Student: The target is Killer suppression protein HigA, from Eubacteriales.

Target sequence: MYIIFKDKKLEKTCLNQRRLIQKLGPENGRKMIQRLDSLRAADSLGIMLEFRIGGCHLLKEDRKGTCGLFLEHPYRLIIEPVWDVEPEDISQVNYYEVTVIRVLEVIDYHGN

Starting nanobody: EVQLVESGGGLVQAGGSLRLSCVASGITISLAFLAWYRQPPGNERDWVATINVDETQYADSVKGRFTVSRDNAKNTLYLQMNSLEPEDTATYYCWDEEDKIWGQGTLVTVSS

Folding the sequences together gives this model.
Amino acid sequence: MYIIFKDKKLEKTCLNQRRLIQKLGPENGRKMIQRLDSLRAADSLGIMLEFRIGGCHLLKEDRKGTCGLFLEHPYRLIIEPVWDVEPEDISQVNYYEVTVIRVLEVIDYHGN
Amino acid sequence: EVQLVESGGGLVQAGGSLRLSCVASGITISLAFLAWYRQPPGNERDWVATINVDETQYADSVKGRFTVSRDNAKNTLYLQMNSLEPEDTATYYCWDEEDKIWGQGTLVTVSS
């Protein structure tokens, strides 16, 4: 898929292995590179979700409409689909149509 | 409705081994994001291990001693615990990340 980033600062960090390691540590930096490679290789977000590549799953509640991927515990990579036409009902969408995703943030998912 | 039921806890001597089971209903184990946590007496729940579709992670304190596995036919998650230490004494819980469901727990006591 095509990957875009929430902002230029995040893009600069995610495209530089040294900055990823400095920001996230060596384990999360390596996992982040692996997650980005998997996202680039997948034909659609539907494929990522169906096969749960990198632990890709839909998030609920205050993060509804986004997806989480696993990094080193307790961290998660948060992404969202980029729609050609914004869907009226996010619960009734075809994720196999999603070929562009936006990287939003890495969060500390403490208290699983 | 998702349910998780842990079993296999008991009293074991230091250096011994024990295998915990978590039987799931309402989900498919092979596709689930599951974890083991433990709560030592009078303390918070601590992360032990996570299994997602193709990846496992372990807390540093259990690496090389504990192994997570699953049996898809029995819809069961396992925690194999070897070289047990008194510090491993806790109630062990199975956790479903997506549904945010805890099992009831199974007590493990390691005597010196």
């Amino acid at each position: 898929m095509y990957i875009i980033f929430k902002d230029k600062k995040l893009e600069k960090t995610c495209l530089n292995q040294r900055r990823l390691i400095q920001k996230l540590g060596p384990e999360n930096g390596r996992k982040m590179i692996q997650r980005l490679d998997s996202l680039r290789a997948a034909d659609s977000l539907g494929i990522m979700l169906e096969f749960r590549i990198g632990g890709c799953h839909l998030l609920k509640e205050d993060r509804k409409g986004t997806c989480g991927l696993f990094l080193e515990h307790p961290y998660r990579l948060i992404i969202e689909p980029v729609w050609d036409v914004e869907p009226e009902d996010i619960s009734q969408v075809n994720y196999y149509e999603v070929t562009v995703i936006r990287v939003l943030e890495v969060i500390d998912y403490h208290g699983n | 409705e998702v349910q998780l039921v842990e079993s296999g806890g008991g009293l074991v001597q230091a250096g011994g081994s024990l295998r915990l089971s978590c039987v799931a209903s309402g989900i498919t184990i092979s596709l689930a994001f599951l974890a083991w946590y433990r709560q030592p007496p009078g303390n918070e729940r601590d992360w032990v291990a996570t299994i997602n579709v193709d990846e496992t992670q372990y807390a540093d304190s259990v690496k090389g001693r504990f192994t997570v596995s699953r049996d898809n036919a029995k819809n069961t998650l396992y925690l194999q615990m070897n070289s047990l230490e008194p510090e491993d004494t806790a109630t062990y819980y199975c956790w479903d990340e997506e549904d945010k469901i805890w099992g009831q727990g199974t007590l493990v006591t390691v005597s010196s």

Tutor: Every structure here is predicted, and every outcome is inferred from those models rather than measured.

Student: What does E55L/E97V do to the nanobody?

Tutor: It is predicted to be strongly deleterious. In the starting design, our reference, Glu55 in CDR2 forms salt bridges with the target's Lys31 and Arg35. Glu97 in CDR3 pairs with target Arg76 and rests against Phe70 and Tyr109. With both carboxylates gone, the candidate cannot be placed reliably. Lost charge pairing is the likely cause, though the two substitutions cannot be separated.

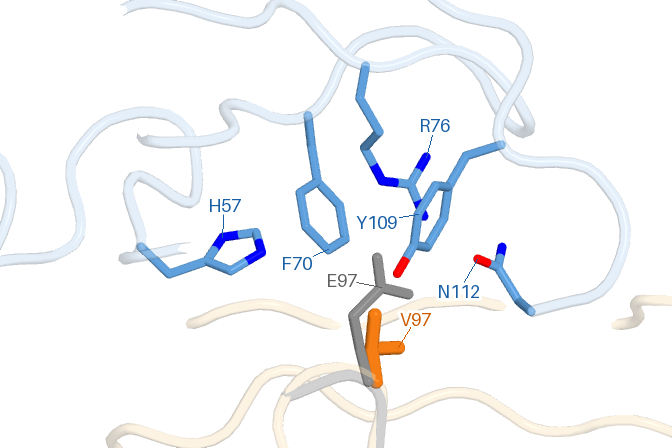
E97V is overlaid on the earlier design's pose, with the old side chain gray, the new one orange and target residues including Phe70, Arg76 and Tyr109 blue. Only one of the repeated predictions is pictured each time, with dashes for its possible hydrogen bonds; only those that persist from model to model count as bonds in the text.

Student: How about L31F/F33Q, in CDR1?

Tutor: It ranks lower. The backbone of binder Leu31 hydrogen-bonds to target Arg52, whereas Phe31 only grazes Glu50 and Arg52. Binder Phe33 lies against the target's Arg52, Gly55, His57 and Phe70. Gln33 gains a hydrogen bond to the Gly55 backbone but loses Arg52, so both positions loosen their hold on that arginine, which may explain the decline.

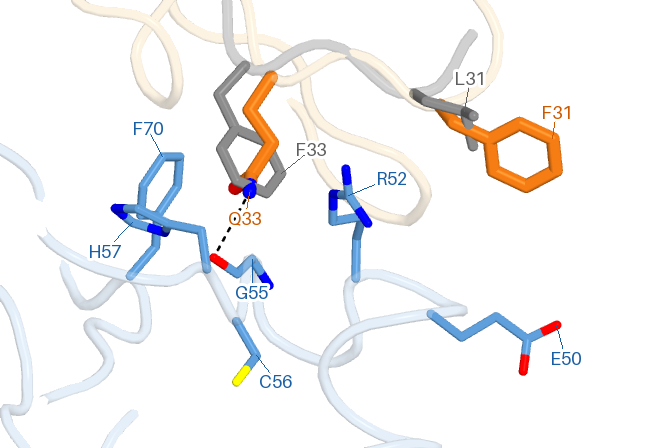
F33Q and L31F are shown with target Glu50, Arg52, Gly55, His57 and Phe70.

Student: And F33L/K100R?

Tutor: This candidate is predicted to bind much more tightly and becomes the reference. Leu33 touches the same target residues as Phe33, perhaps fitting them better as a smaller, flexible hydrophobe. In CDR3, Arg100 keeps the lysine's hydrogen bond to target Tyr109 and adds packing against Lys60. Elsewhere, binder Glu97 trades target Tyr109 for His57, Val53 eases away from target Arg52, and Asp99 loses its salt bridge to target Lys60. Neither substitution can take sole credit.

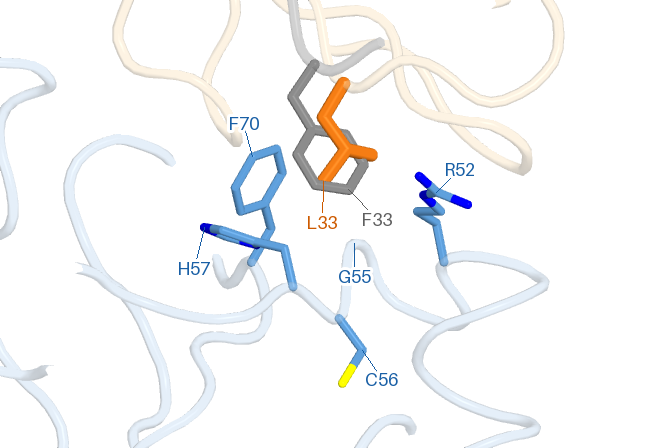
F33L is shown among target Arg52, Gly55, His57 and Phe70.

Student: What happens with V53L, in CDR2?

Tutor: It is predicted to be deleterious. Val53 brushes the target's Phe51 and Arg52, while Leu53 brushes only Phe51. The longer side chain apparently finds no extra surface to cover.

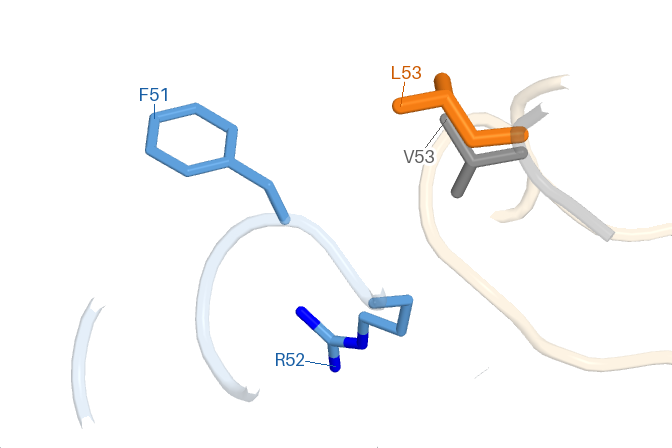
V53L is shown beside target Phe51 and Arg52.

Student: What about the combination N52E/V53L?

Tutor: It also ranks below the reference. Binder Asn52, in CDR2, sits against target Phe70. Glu52 keeps that contact and adds salt bridges to target Lys31 and Arg35, while Leu53 meets target Arg52. These gains do not explain the result, and they show that extra salt bridges need not make a better candidate.

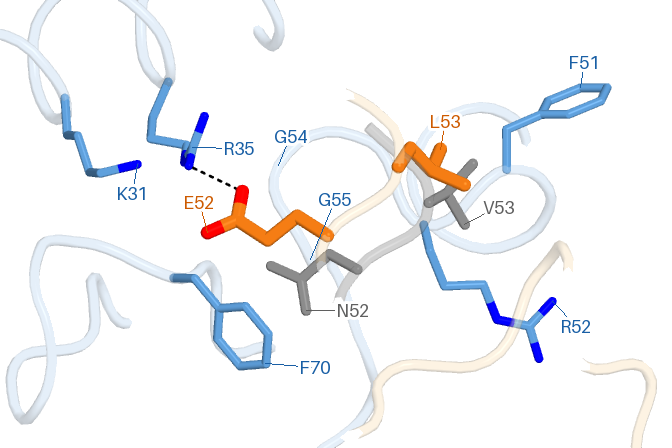
N52E and V53L appear with target Lys31, Arg35, Arg52 and Phe70.

Student: And N52I alone?

Tutor: It is predicted to be beneficial and is carried forward. Like the asparagine, Ile52 contacts target Phe70. The partner is unchanged, but a nonpolar side chain probably suits that aromatic ring better than an amide, which gives up favorable contacts with water when buried.

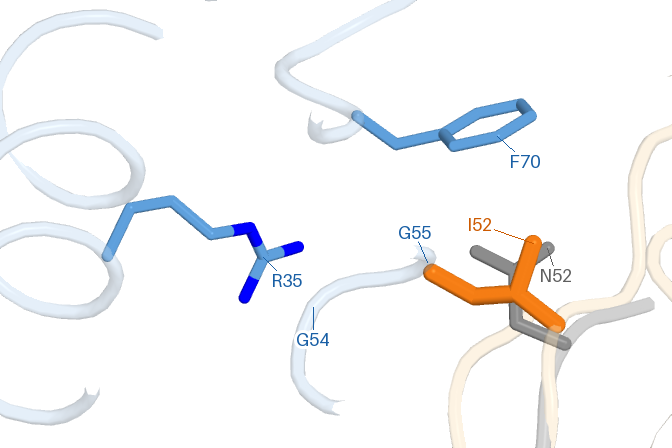
N52I appears with target Arg35, Gly54, Gly55 and Phe70.

Student: How does L31F/L33G fare?

Tutor: It is predicted to bind more weakly. Phe31 settles against target Phe51, which Leu31 only skims. Gly33, however, has no side chain to replace the leucine's contacts with target Arg52, Gly55, His57 and Phe70. Leaving that patch uncovered plausibly outweighs anything Phe31 adds.

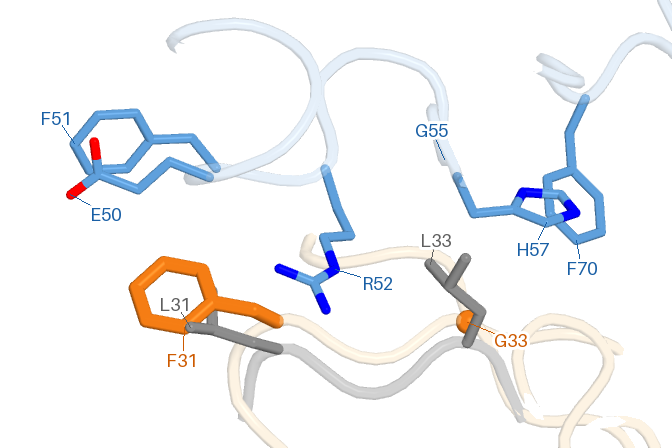
L33G and L31F are drawn with target Phe51, Arg52, Gly55, His57 and Phe70.

Student: What does I52L/R100E do?

Tutor: It is predicted to be neutral, so the reference stays. Leu52 retains the isoleucine's contact with target Phe70 and reaches Gly55, although binder Leu33 slips off Phe70. Binder position 100 hardly reaches target Lys60 as either arginine or glutamate. A similar hydrophobe at 52 and a charge reversal at 100 seem tolerable, at least together.

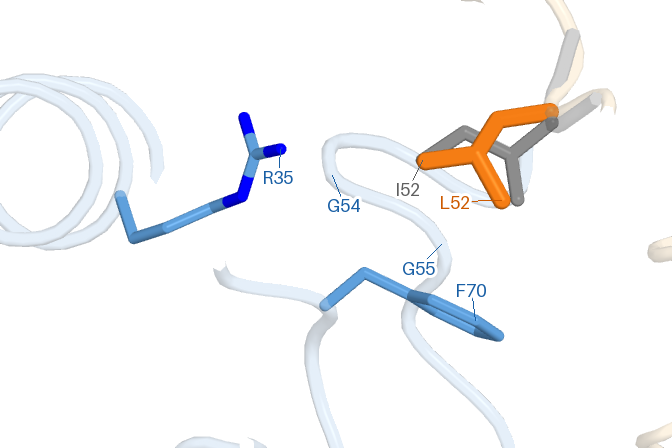
I52L is drawn with target Gly54, Gly55 and Phe70.

Student: And V53L/D99E?

Tutor: That candidate ranks lower. Valine and leucine at binder position 53 both contact target Arg52 here. In CDR3, Glu99 forms a salt bridge with target Lys60, which Asp99 only just reaches. The contacts leave the decline unexplained, though V53L is also unfavorable alone.

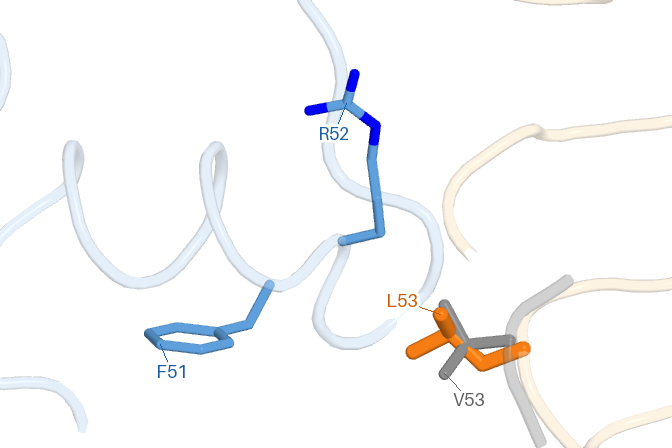
V53L is drawn next to target Phe51 and Arg52.

Student: What is the effect of L33T?

Tutor: It is predicted to be strongly deleterious. Leu33 spans the target's Arg52, Gly55, His57 and Phe70, but Thr33 holds only Phe70. Binder Glu97 also loses target His57, and new contacts from binder Glu98 to target Arg52 and Lys60 do not compensate. As a single substitution, this shows that position 33 matters: threonine is probably too short and too polar for the patch.

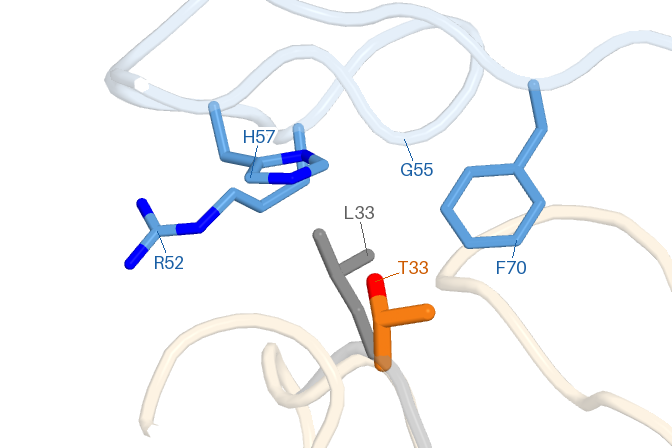
L33T is shown with target Arg52, Gly55, His57 and Phe70.

Student: How about E98R, in CDR3?

Tutor: It ranks far lower. Glu98 forms a salt bridge with target Arg52 and lies against His57. With Arg98, the nanobody adopts a different pose, in which that residue pairs with target Asp43. Placing a positive charge opposite Arg52 probably disfavors the original arrangement.

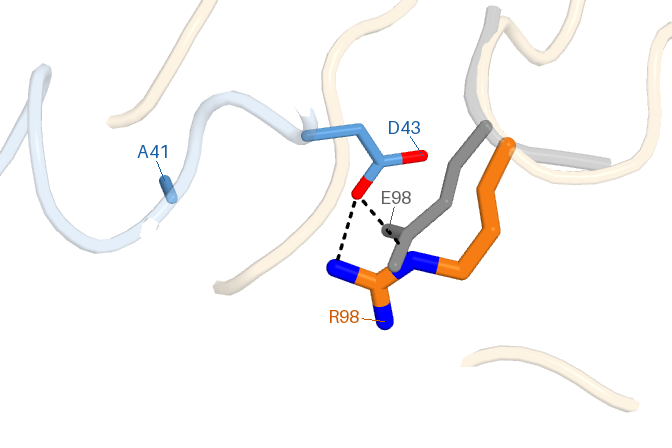
E98R is shown with target Ala41 and Asp43, with the old binder overlaid on the new pose.

Student: And E55L/E97M?

Tutor: It is predicted to bind much more weakly, and no dependable pose emerges. The substitutions remove Glu55's salt bridges to target Lys31 and Arg35, and Glu97's to target Arg76. Methionine could in principle mimic the glutamate's packing against target His57 and Phe70, but it cannot supply the charge.

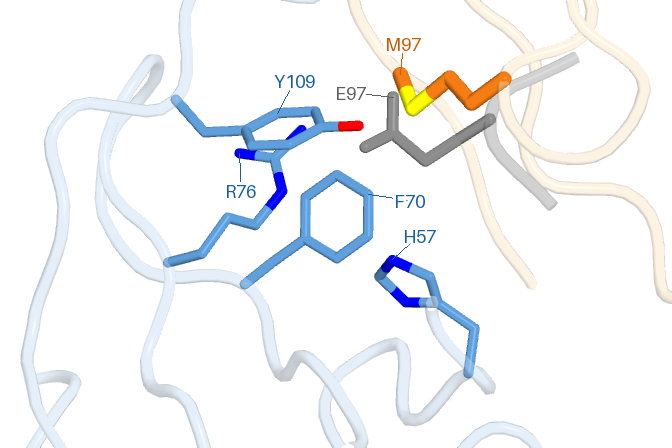
E97M appears with target His57, Phe70, Arg76 and Tyr109.

Student: What about L31N/E97N?

Tutor: It ranks far lower, again without a trustworthy pose. This time binder Glu55 is intact, and Leu31 has only glancing contacts with target Glu50, Phe51 and Arg52 to lose. Suspicion therefore falls on replacing Glu97, since a shorter, neutral asparagine cannot form the salt bridge to target Arg76. That remains an inference, because position 31 changes too.

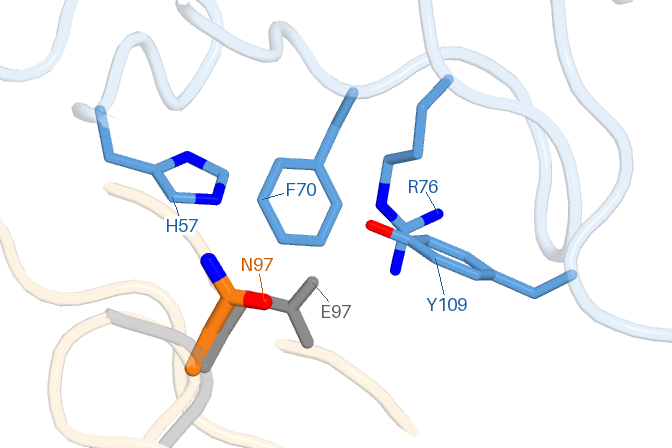
E97N is overlaid on the earlier design's pose, beside target His57, Phe70, Arg76 and Tyr109.

Student: How does T28S/V53P fare?

Tutor: It ranks higher and becomes the reference. Binder position 28, in CDR1, makes no lasting target contact as threonine or serine. Pro53 rests against target Arg52, as Val53 does. Proline might hold CDR2 in a suitable shape, but the contacts reveal neither the cause nor which substitution is responsible.

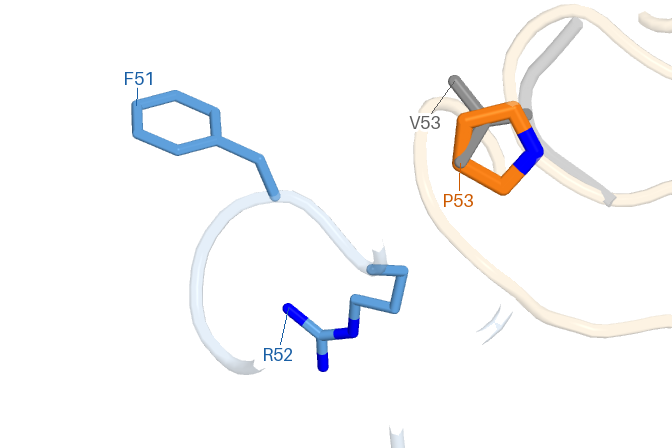
V53P appears beside target Phe51 and Arg52.

Student: And I52K/E98V?

Tutor: The pair is predicted to be strongly deleterious. Binder Ile52 covers target Gly54, Gly55 and Phe70, while Lys52 keeps only Phe70. Val98 still touches target His57 but lacks the glutamate's salt bridge to Arg52. Binder Leu33 and Gln57 also lose packing against target Phe70 and Glu72, respectively, although Asp99 regains its bridge to target Lys60. Adding a base and removing an acid probably both sit poorly with this positively charged surface.

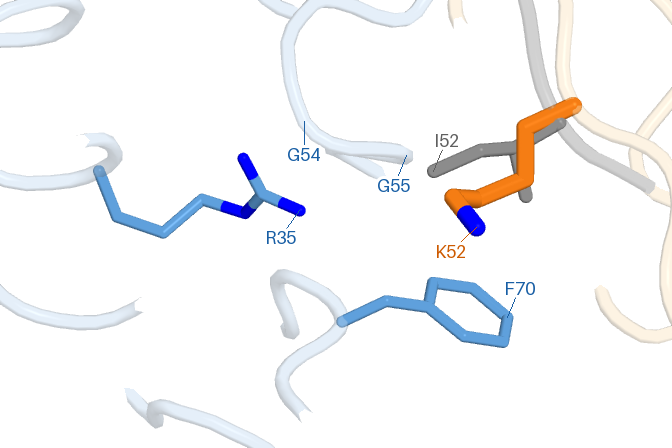
I52K is shown with target Arg35, Gly54, Gly55 and Phe70.

Student: What does L31M/R100T do?

Tutor: It is predicted to be neutral and is not kept. Met31 makes fuller contact with target Phe51 than Leu31 does, while Thr100 gives up the arginine's hydrogen bond to target Tyr109 and only grazes Lys60. Binder Glu97 picks up Tyr109, and Asp99 gains a backbone hydrogen bond with target Lys60. These changes may cancel, or may each matter little.

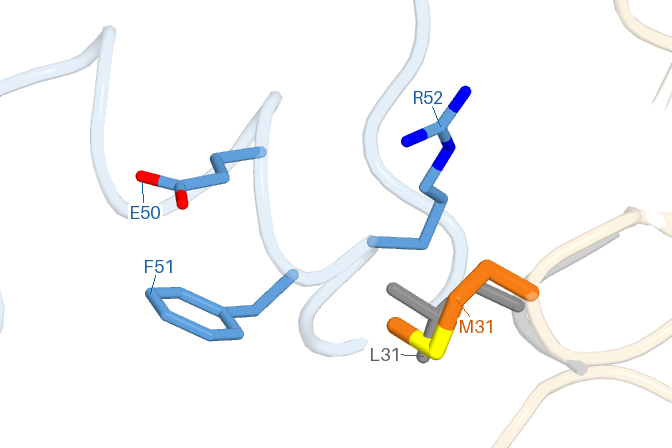
L31M is drawn with target Glu50, Phe51 and Arg52.

Student: Which design is best overall?

Tutor: The one carrying T28S/F33L/N52I/V53P/K100R. It ranks far higher than the start, and its interface is predicted with confidence.

Its sequence: EVQLVESGGGLVQAGGSLRLSCVASGISISLALLAWYRQPPGNERDWVATIIPDETQYADSVKGRFTVSRDNAKNTLYLQMNSLEPEDTATYYCWDEEDRIWGQGTLVTVSS

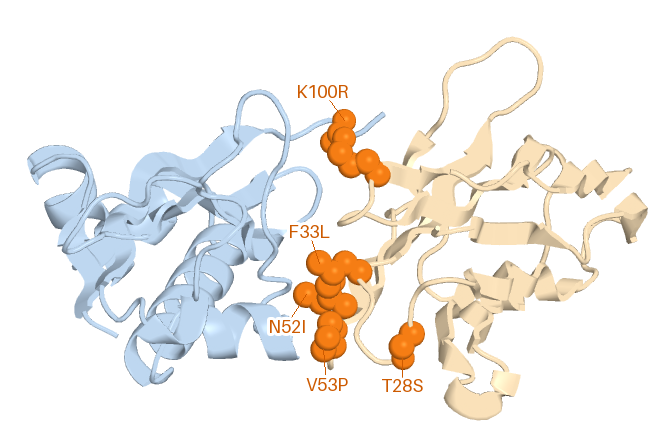
The whole final complex is shown with the target pale blue, the binder pale orange and the side chains that differ from the start as orange spheres.

Student: So what does this target want from a binder?

Tutor: The predictions favor acidic side chains around a compact nonpolar center. Binder Glu55 pairs with target Lys31 and Arg35, Glu97 with Arg76, and Glu98 with Arg52. The evidence is most direct for Glu98, since the other two change only alongside a second substitution.

For the target patch around Gly55 and Phe70, they favor leucine at binder position 33 and isoleucine, or perhaps leucine, at 52. Position 53 suits a compact residue, proline or valine. Supporting contacts come from binder Trp47 on target His73, Thr50 on target Phe70, and Gln57, which hydrogen-bonds to the target backbone at Leu71 and His73; alternatives there are untested. Binder positions 31 and 100 appear more forgiving.

The predictions argue against removing or reversing the three glutamates' charges, short or polar residues at 33, leucine at 53 and, less certainly, charged residues at 52.